Client: The surface this antibody Fv covers spans helices, strands and loops of a bacterial type II toxin-antitoxin RelE/ParE family toxin.

The target is: MTYQIEYTESAIDDIAYFKKYERVLIVTAIEEQLTYEPIREVRNRKPMGANALARWEVRVGKYRIFYDVEVLDRVVLIKAVGWKAHNTLYIRGKEYPL

The starting binder is: VH: QVQLQESGPGLVKPSETLSLTCTVSGFSVSRDSWHWVRQAPGKGLEWLGVINLFEVTRYNTPFTSRLTISVDTSKNQFSLKLSSVTAADTAVYYCARQLGRSLEHWGQGTLVTVSS VL: EIVLTQSPDFQSVTPKEKVTITCRASQSVDDWLHWYQQKPDQSPKLLIKHASTLQSGIPSRFSGSGSGTDFTLTINSLEAEDAATYYCQQMYKYPFTFGQGTKLEIK

Folding the sequences together gives this model.
Amino acid sequence: MTYQIEYTESAIDDIAYFKKYERVLIVTAIEEQLTYEPIREVRNRKPMGANALARWEVRVGKYRIFYDVEVLDRVVLIKAVGWKAHNTLYIRGKEYPL
Amino acid sequence: QVQLQESGPGLVKPSETLSLTCTVSGFSVSRDSWHWVRQAPGKGLEWLGVINLFEVTRYNTPFTSRLTISVDTSKNQFSLKLSSVTAADTAVYYCARQLGRSLEHWGQGTLVTVSS
Amino acid sequence: EIVLTQSPDFQSVTPKEKVTITCRASQSVDDWLHWYQQKPDQSPKLLIKHASTLQSGIPSRFSGSGSGTDFTLTINSLEAEDAATYYCQQMYKYPFTFGQGTKLEIK
């Protein structure tokens, strides 16, 4: 089962913060990993707890991609994109507490 | 209503760079994914590549070293450059808008002939 | 790369008859298989998306079926205006690919 990838306005702004080579890595990973079986838990992709940025997280190196899945509509909605450094999440250069 | 129109030279010399522009009206070029597809005379459709809203590109394998797709948001256009052309690159070139995961809107196409 | 093989390459058909065109993928494309119609000197036009969803404005005599590797485009009761070349396309995995095309002519 394959999914259409959509982005919130906030996620678009988050991705725009990165340099071009980083955007390529992030967007490529989103398409490769989330188009197919986005709700299957694997080593780098897990459900999130309540009050998190989104219901799911996928990890690509230092990058963190937060997404929801609408199974009936077959849509993956990218909600936020950031990176981790020293166990701290950053979104657009600002520390985001989890 | 979204409309796409290809423009550029109809004749390009071998070894030079083919350069085409697709002008988009009725929708912002910065908000979607945009494709180039070509069709050699009497042949089938060949997908060349795509540029998405983040300016991330993907190219068909034979073109990875020669093809550049780019966007100009100020003119609401996206463009194709294909370097080192040969007669095999003679084709009608189409631009297309991706809606969902299908190519729903197409330009009229423009013939590019590669000849001395 | 996913290869799409259409059958037949060419078919001459009498009006009002049923036409079946097949598309076989070299590996599964789930239902991310689309059908386009191209009339002479025109741009391709999307007919069917996601194997079976009829595009708005397309006559109901067109239908699509299949999933995975085997797909079919059907024209029930062919009309003269349906003379065209038909292409399947997968958008499941990069690079996106088209079938080689099926040309329909009217007898």
């Amino acid at each position: 089962m394959t999914y259409q990838i959509e982005y919130t306005e906030s996620a678009i702004d988050d991705i725009a913060y990165f340099k071009k080579y980083e955007r390529v890595l992030i967007v490529t990973a989103i398409e490769e990993q989330l188009t197919y079986e986005p709700i299957r838990e694997v080593r780098n992709r897990k459900p999130m707890g309540a009050n998190a940025l989104a219901r799911w997280e996928v990890r690509v190196g230092k990058y963190r991609i937060f997404y929801d899945v609408e199974v009936l509509d077959r849509v993956v909605l990218i909600k936020a994109v950031g990176w981790k450094a020293h166990n701290t999440l950053y979104i657009r250069g600002k520390e985001y507490p989890l | 209503q979204v409309q796409l129109q290809e423009s550029g030279p109809g004749l390009v010399k071998p070894s030079e760079t083919l350069s085409l522009t697709c002008t988009v009206s009725g929708f912002s070029v910065s908000r979607d994914s945009w494709h180039w597809v070509r069709q050699a005379p009497g042949k089938g459709l060949e997908w060349l590549g795509v540029i998405n809203l983040f300016e991330v590109t993907r190219y068909n394998t034979p073109f990875t070293s020669r093809l550049t797709i780019s966007v100009d948001t100020s003119k609401n256009q996206f463009s194709l450059k294909l370097s080192s052309v040969t007669a095999a690159d003679t084709a009608v070139y189409y631009c297309a808008r991706q809606l969902g995961r299908s190519l729903e809107h197409w330009g009229q196409g423009t013939l590019v002939t590669v000849s001395s | 790369e996913i290869v799409l093989t259409q059958s037949p390459d060419f078919q001459s058909v009498t009006p009002k008859e049923k036409v079946t065109i097949t598309c076989r993928a070299s590996q599964s494309v789930d239902d991310w298989l689309h059908w386009y119609q191209q009339k002479p000197d025109q741009s391709p036009k999307l007919l069917i998306k996601h194997a079976s969803t009829l595009q708005s404005g397309i006559p109901s005599r067109f239908s699509g079926s299949g999933s995975g590797t085997d797909f079919t485009l059907t024209i029930n009761s062919l009309e003269a205006e349906d003379a065209a070349t038909y292409y399947c396309q997968q958008m499941y995995k990069y690079p996106f690919t088209f079938g080689q095309g099926t040309k329909l002519e009217i007898k």

Consultant: Every structure and outcome here is computed, not measured. Binder residues carry HC or LC, for heavy or light chain, and the rest are the target's. Numbering is sequential along each chain.

Client: Does HC S33Y improve binding, or is it a liability?

Consultant: Neither; it's predicted to be neutral. The serine has no stable contact, while tyrosine hydrogen-bonds to E31 without evident benefit. The start remains the running best.

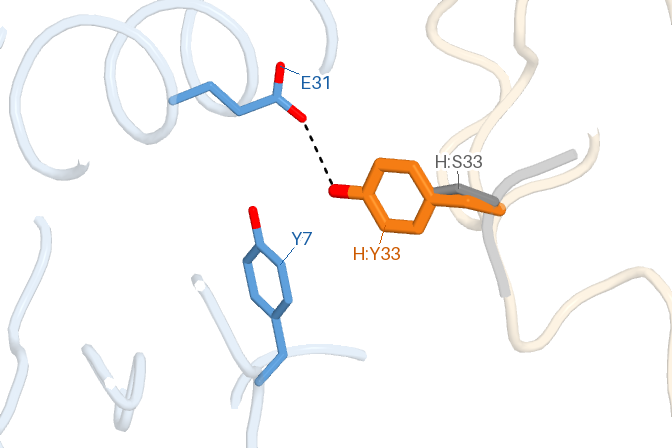
HC S33Y near Y7 and E31, with the old side chain gray, the new orange and target residues blue. Here and below, any dashes link polar atoms that lie close in one sampled model; only those that persist from model to model count as bonds in the text.

Client: If I introduce HC F54W + HC V56Y, does binding go down?

Consultant: Yes, predicted binding drops sharply. HC F54 nestles against Y7, I12, I15 and V27, and HC V56 against V24 and V27. Neither replacement can be placed reliably; larger rings may overcrowd this hydrophobic patch.

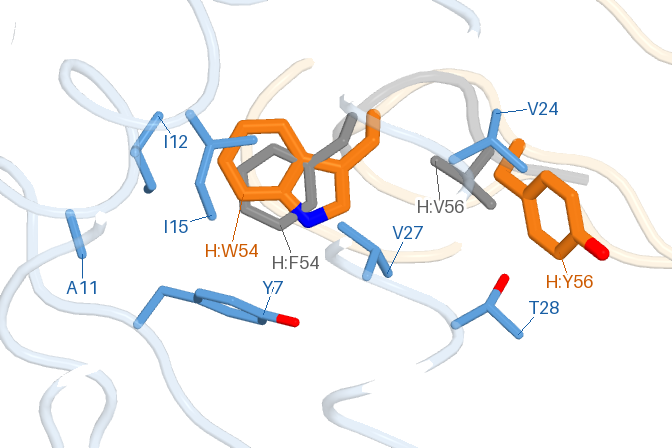
HC F54W + HC V56Y near Y7, I12, I15, V24 and V27.

Client: Does the HC R101M + LC D31K variant outperform the running best?

Consultant: No, it's predicted to underperform badly. HC R101 only grazes Q4 and T35, but LC D31 forms a salt bridge with R74. Lysine could repel that arginine, though the new arrangement is uncertain.

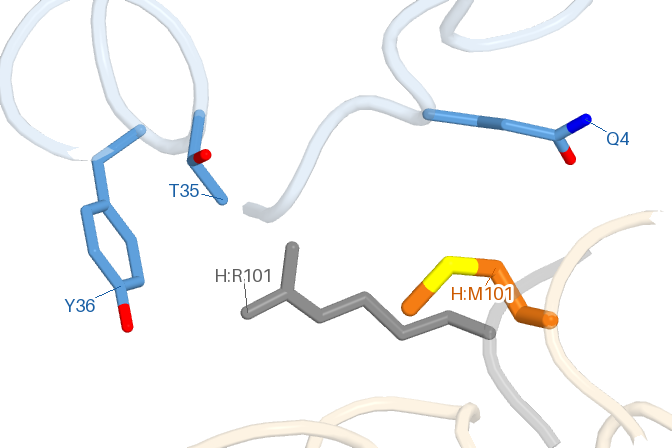
HC R101M near Q4, T35 and Y36.

Client: Can you tell me whether HC R101T damages the interface?

Consultant: Yes, modelled binding suffers. Arginine's faint contacts with Q4 and T35 don't explain the loss, and threonine's placement is unresolved.

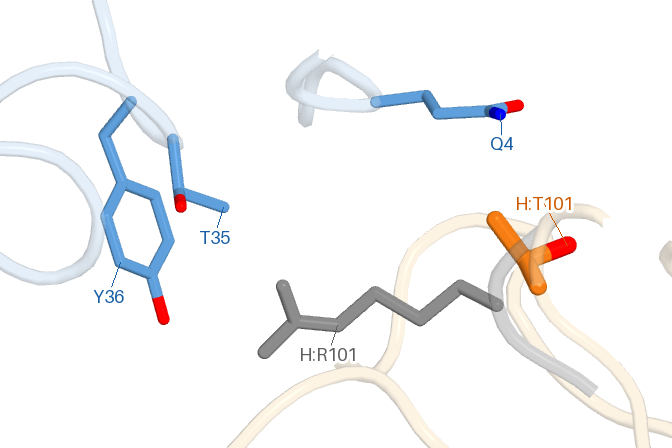
HC R101T near Q4, T35 and Y36.

Client: Does HC R31G + LC D31F reduce affinity?

Consultant: Yes, it greatly reduces predicted affinity. The original residues form salt bridges with E9 and R74, respectively. No dependable structure emerges, but uncharged replacements cannot keep either bridge.

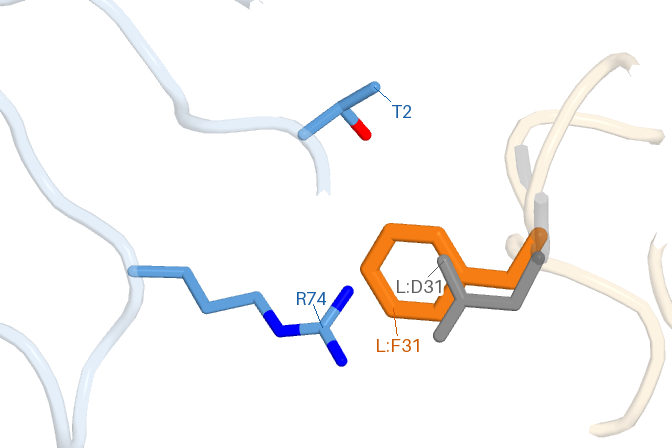
LC D31F near T2 and R74.

Client: Is HC F54M + LC D31E an improvement or a liability?

Consultant: A large predicted liability. Methionine removes the ring from the hydrophobic patch, while glutamate keeps the charge facing R74 but lengthens its reach. Shape may matter at either site; the new contacts are unknown.

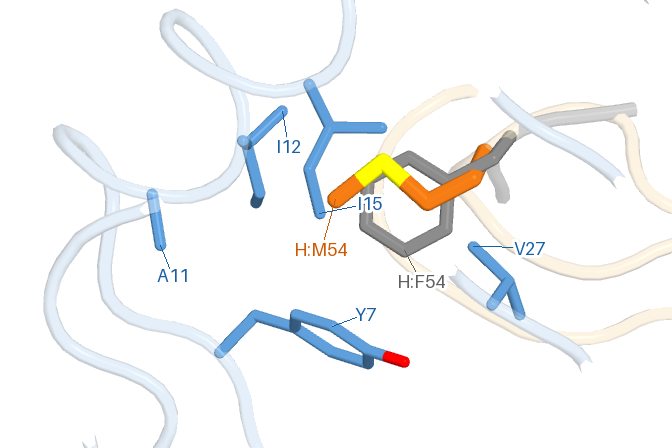
HC F54M near Y7, I12, I15 and V27.

Client: If I introduce LC W32Q + LC K93Y, does binding fall?

Consultant: Yes, computed binding drops. LC W32 lies against T2 and Y3 and hydrogen-bonds to T2, while LC K93 brushes Y36. Without a trustworthy model of the variant, neither substitution can be singled out.

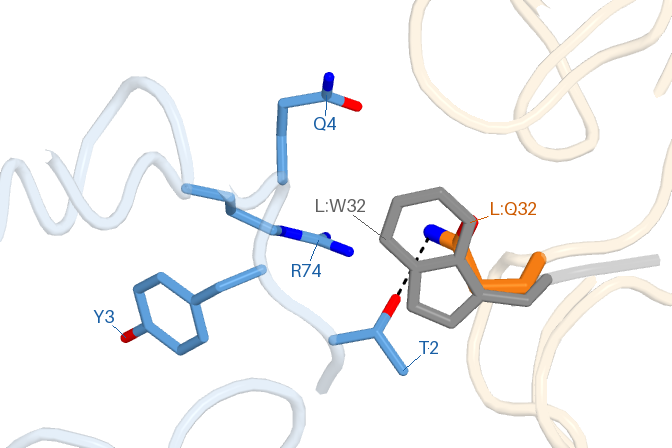
LC W32Q near T2, Y3 and R74.

Client: Does HC R58H outperform the running best?

Consultant: No, it's expected to underperform. Arginine forms a salt bridge with E31. Histidine's position is uncertain, but it is shorter and mostly uncharged, so probably a poorer partner.

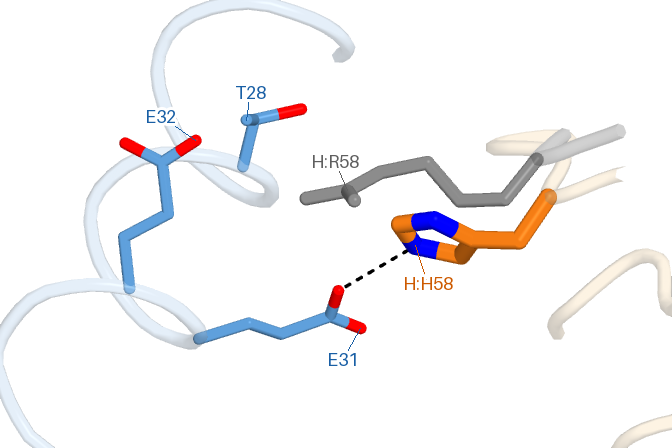
HC R58H near T28, E31 and E32.

Client: Would HC R31Y + HC N52F damage the interface?

Consultant: Yes, binding is predicted to suffer. HC R31 pairs with E9, and HC N52 skims V27 and E31. Neither ring is reliably located; lost charge or added bulk could be responsible.

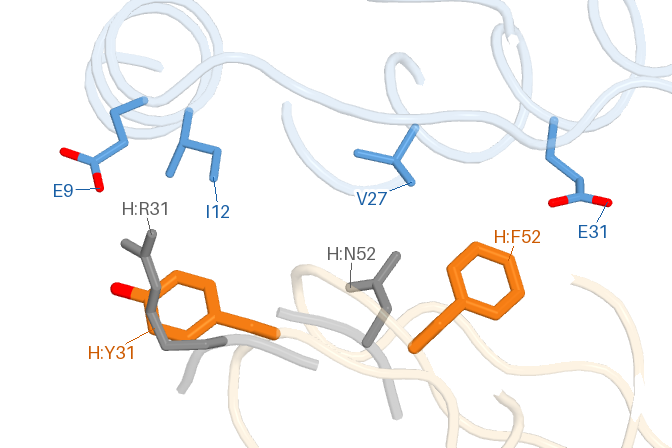
HC R31Y + HC N52F near E9, I12, V27 and E31.

Client: Does HC L53P + LC D30S reduce affinity?

Consultant: Yes, predicted affinity falls steeply. HC L53 rests on I12, and LC D30 hydrogen-bonds to the T2 backbone. Proline might distort CDR-H2, but the variant's geometry is unclear.

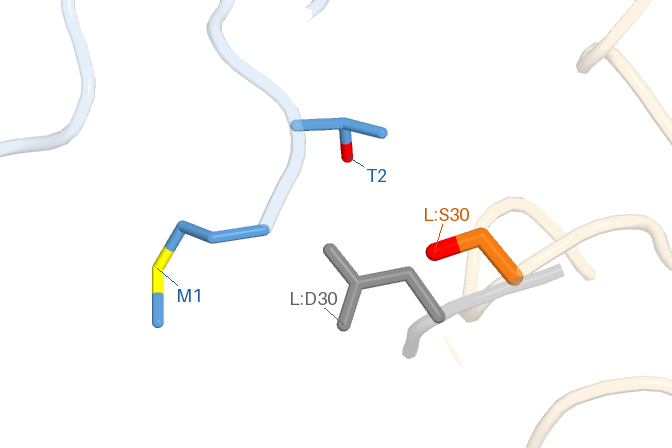
LC D30S near M1 and T2.

Client: Does LC W32D improve binding, or is it a liability?

Consultant: It greatly improves predicted binding and becomes the running best. Aspartate keeps tryptophan's packing and hydrogen bonding with T2 but gives up Y3. Elsewhere, HC L53 gains Y7, and LC D30 loses its T2 bond. A small acid may suit this spot because positively charged R74 is nearby.

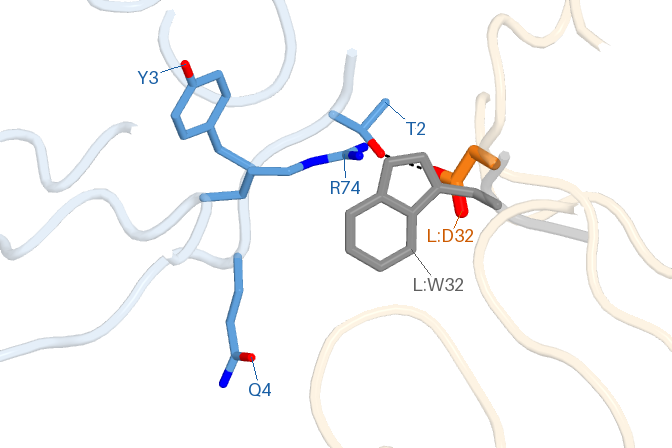
LC W32D near T2, Y3 and R74.

Client: So if I add HC L53Y, does binding go down?

Consultant: Yes, modelled binding drops. Leucine now touches both Y7 and I12, whereas tyrosine keeps only I12, suggesting the bulkier ring fits less well.

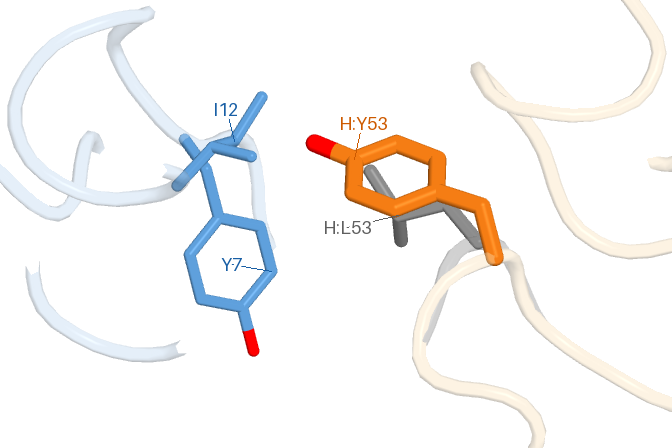
HC L53Y near Y7 and I12.

Client: Does HC N52K + LC D30S outperform the running best?

Consultant: Yes, it's predicted to, and both substitutions carry forward. Lysine turns a marginal contact into a salt bridge with E31, while serine keeps aspartate's current hydrogen bond to the M1 backbone. HC F54 trades Y7 for packing against A16 and R23, HC L53 loses I12, and HC R101 gains a hydrogen bond to T2. The new bridge plausibly helps, but its effect isn't isolated.

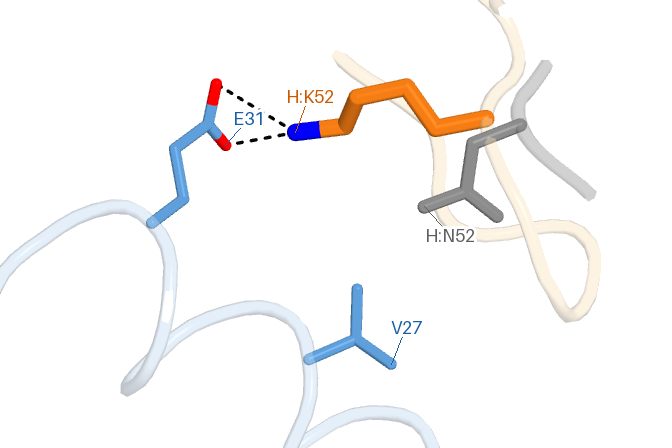
HC N52K near V27 and E31.

Client: Can you tell me whether LC Y94S damages the interface?

Consultant: Yes, predicted binding suffers heavily. Tyrosine presses against E31 and hydrogen-bonds to it; serine appears too short to reach. HC R58 also loses a salt bridge with E32, and new hydrogen bonds to T28 and T2 apparently don't compensate.

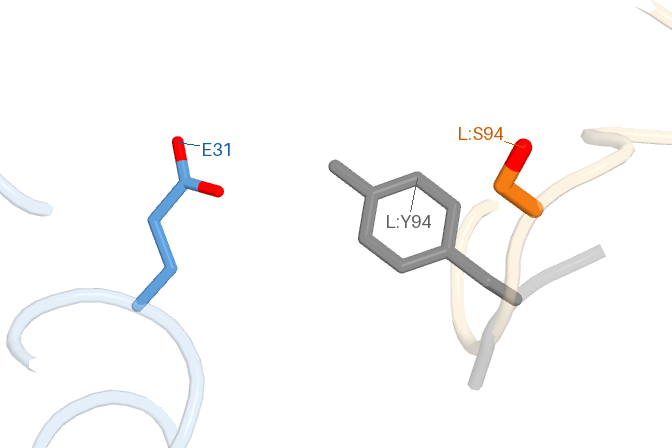
LC Y94S near E31.

Client: Does HC K52R + HC R58A reduce affinity?

Consultant: Yes, computed affinity is far lower. Both original residues pair with E31, and HC R58 also with E32. The new contacts are unresolved, but alanine removes a positive charge this acidic patch seems to favor.

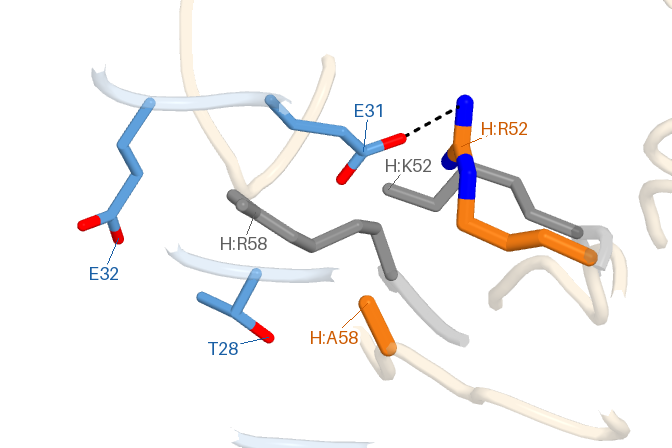
HC K52R + HC R58A near T28, E31 and E32.

Client: Is HC F54M + LC D32Q an improvement or a liability?

Consultant: It's a major predicted liability. HC F54 covers I12, I15, A16 and R23, while LC D32 hydrogen-bonds to T2's backbone and side chain. Losing the ring, the charge or both may be costly; the structure is too uncertain to say.

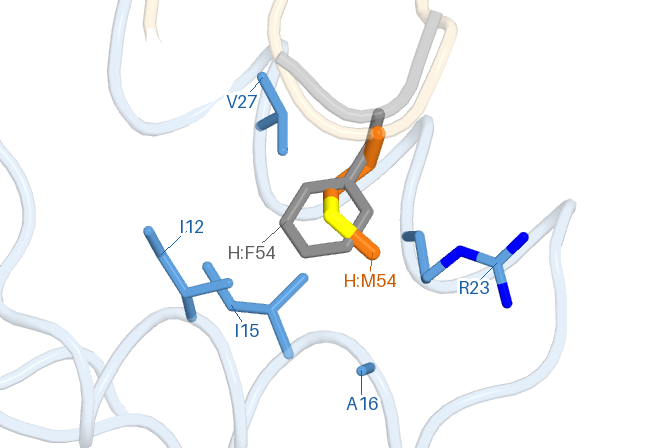
HC F54M near I12, I15, A16 and R23.

Client: If I introduce HC S33Y + HC L99S, does binding go down?

Consultant: No, predicted binding goes up, making this the running best. Neither original residue holds a contact. Tyrosine now leans on Q4 and hydrogen-bonds to the I5 backbone, while serine grazes Q4. HC R101 also engages Q4, and HC L53 regains I12. HC S33Y alone is neutral in the starting design, so its new role may depend on the smaller serine or on the intervening substitutions.

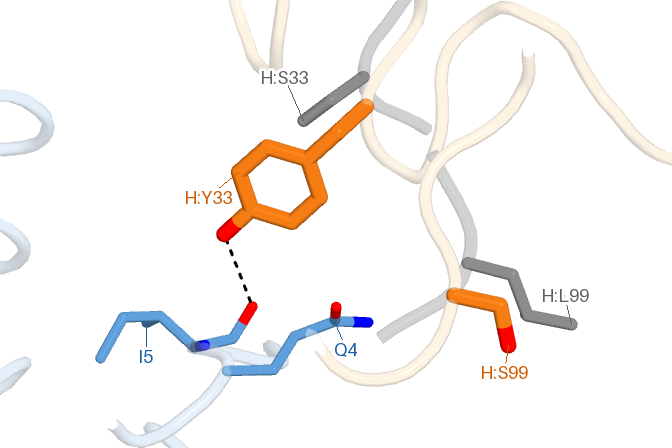
HC S33Y + HC L99S near Q4 and I5.

Client: Does HC R101Y + LC D31G outperform the running best?

Consultant: No, it's predicted to fall far behind. Tyrosine packs more widely, adding T2 and T35, but lacks arginine's hydrogen bond to T2. Glycine forfeits the R74 salt bridge. Extra packing seemingly cannot replace those polar contacts.

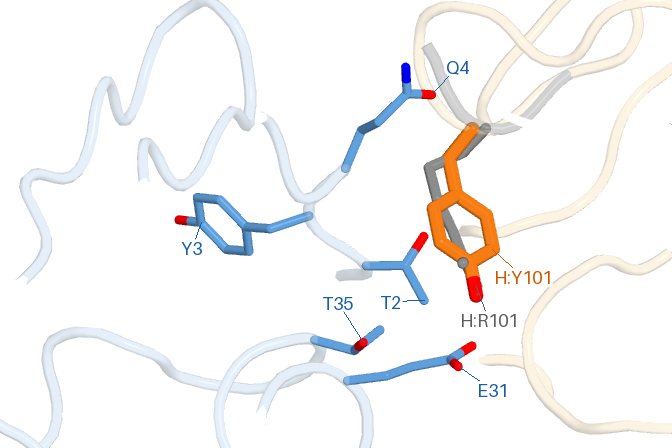
HC R101Y near T2, Y3, Q4 and T35.

Client: Which design is best overall?

Consultant: HC S33Y + HC N52K + HC L99S + LC D30S + LC W32D, predicted to bind far better than the start.

Its sequence is: VH: QVQLQESGPGLVKPSETLSLTCTVSGFSVSRDYWHWVRQAPGKGLEWLGVIKLFEVTRYNTPFTSRLTISVDTSKNQFSLKLSSVTAADTAVYYCARQSGRSLEHWGQGTLVTVSS VL: EIVLTQSPDFQSVTPKEKVTITCRASQSVSDDLHWYQQKPDQSPKLLIKHASTLQSGIPSRFSGSGSGTDFTLTINSLEAEDAATYYCQQMYKYPFTFGQGTKLEIK

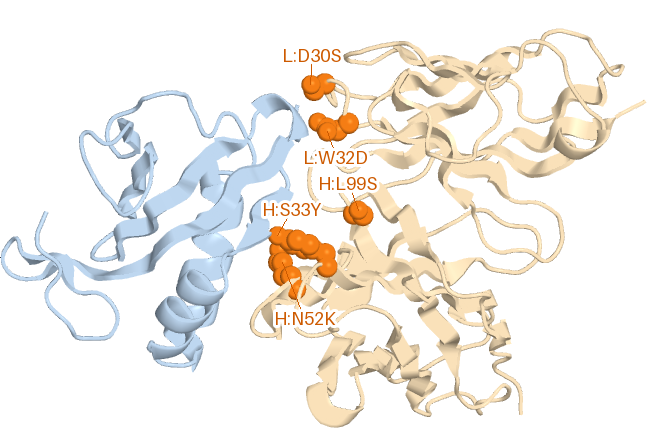
The final complex, with the target pale blue, the binder pale orange and substituted side chains as orange spheres.

Client: What does this target want from a binder?

Consultant: The predictions favor complementary charges around snug hydrophobic packing. Acids at LC 31 and LC 32 both pair with R74 in the final design. Positive side chains at HC 52 and HC 58 suit the E31 region, alongside the long reach of LC Y94, and HC R31 pairs with E9.

HC L53, HC F54 and HC V56 cover the hydrophobic patch at their present sizes. Along M1 to I5, the models favor hydrogen-bonding partners, including LC S30, LC D32, HC Y33 and HC R101, while LC Y92 lays its ring against T2 and Y36.

Single substitutions argue against tyrosine at HC 53, histidine at HC 58, threonine at HC 101 and serine at LC 94. Replacing HC R31, HC F54 or LC D31 also looks unfavorable, though that evidence comes only from paired substitutions.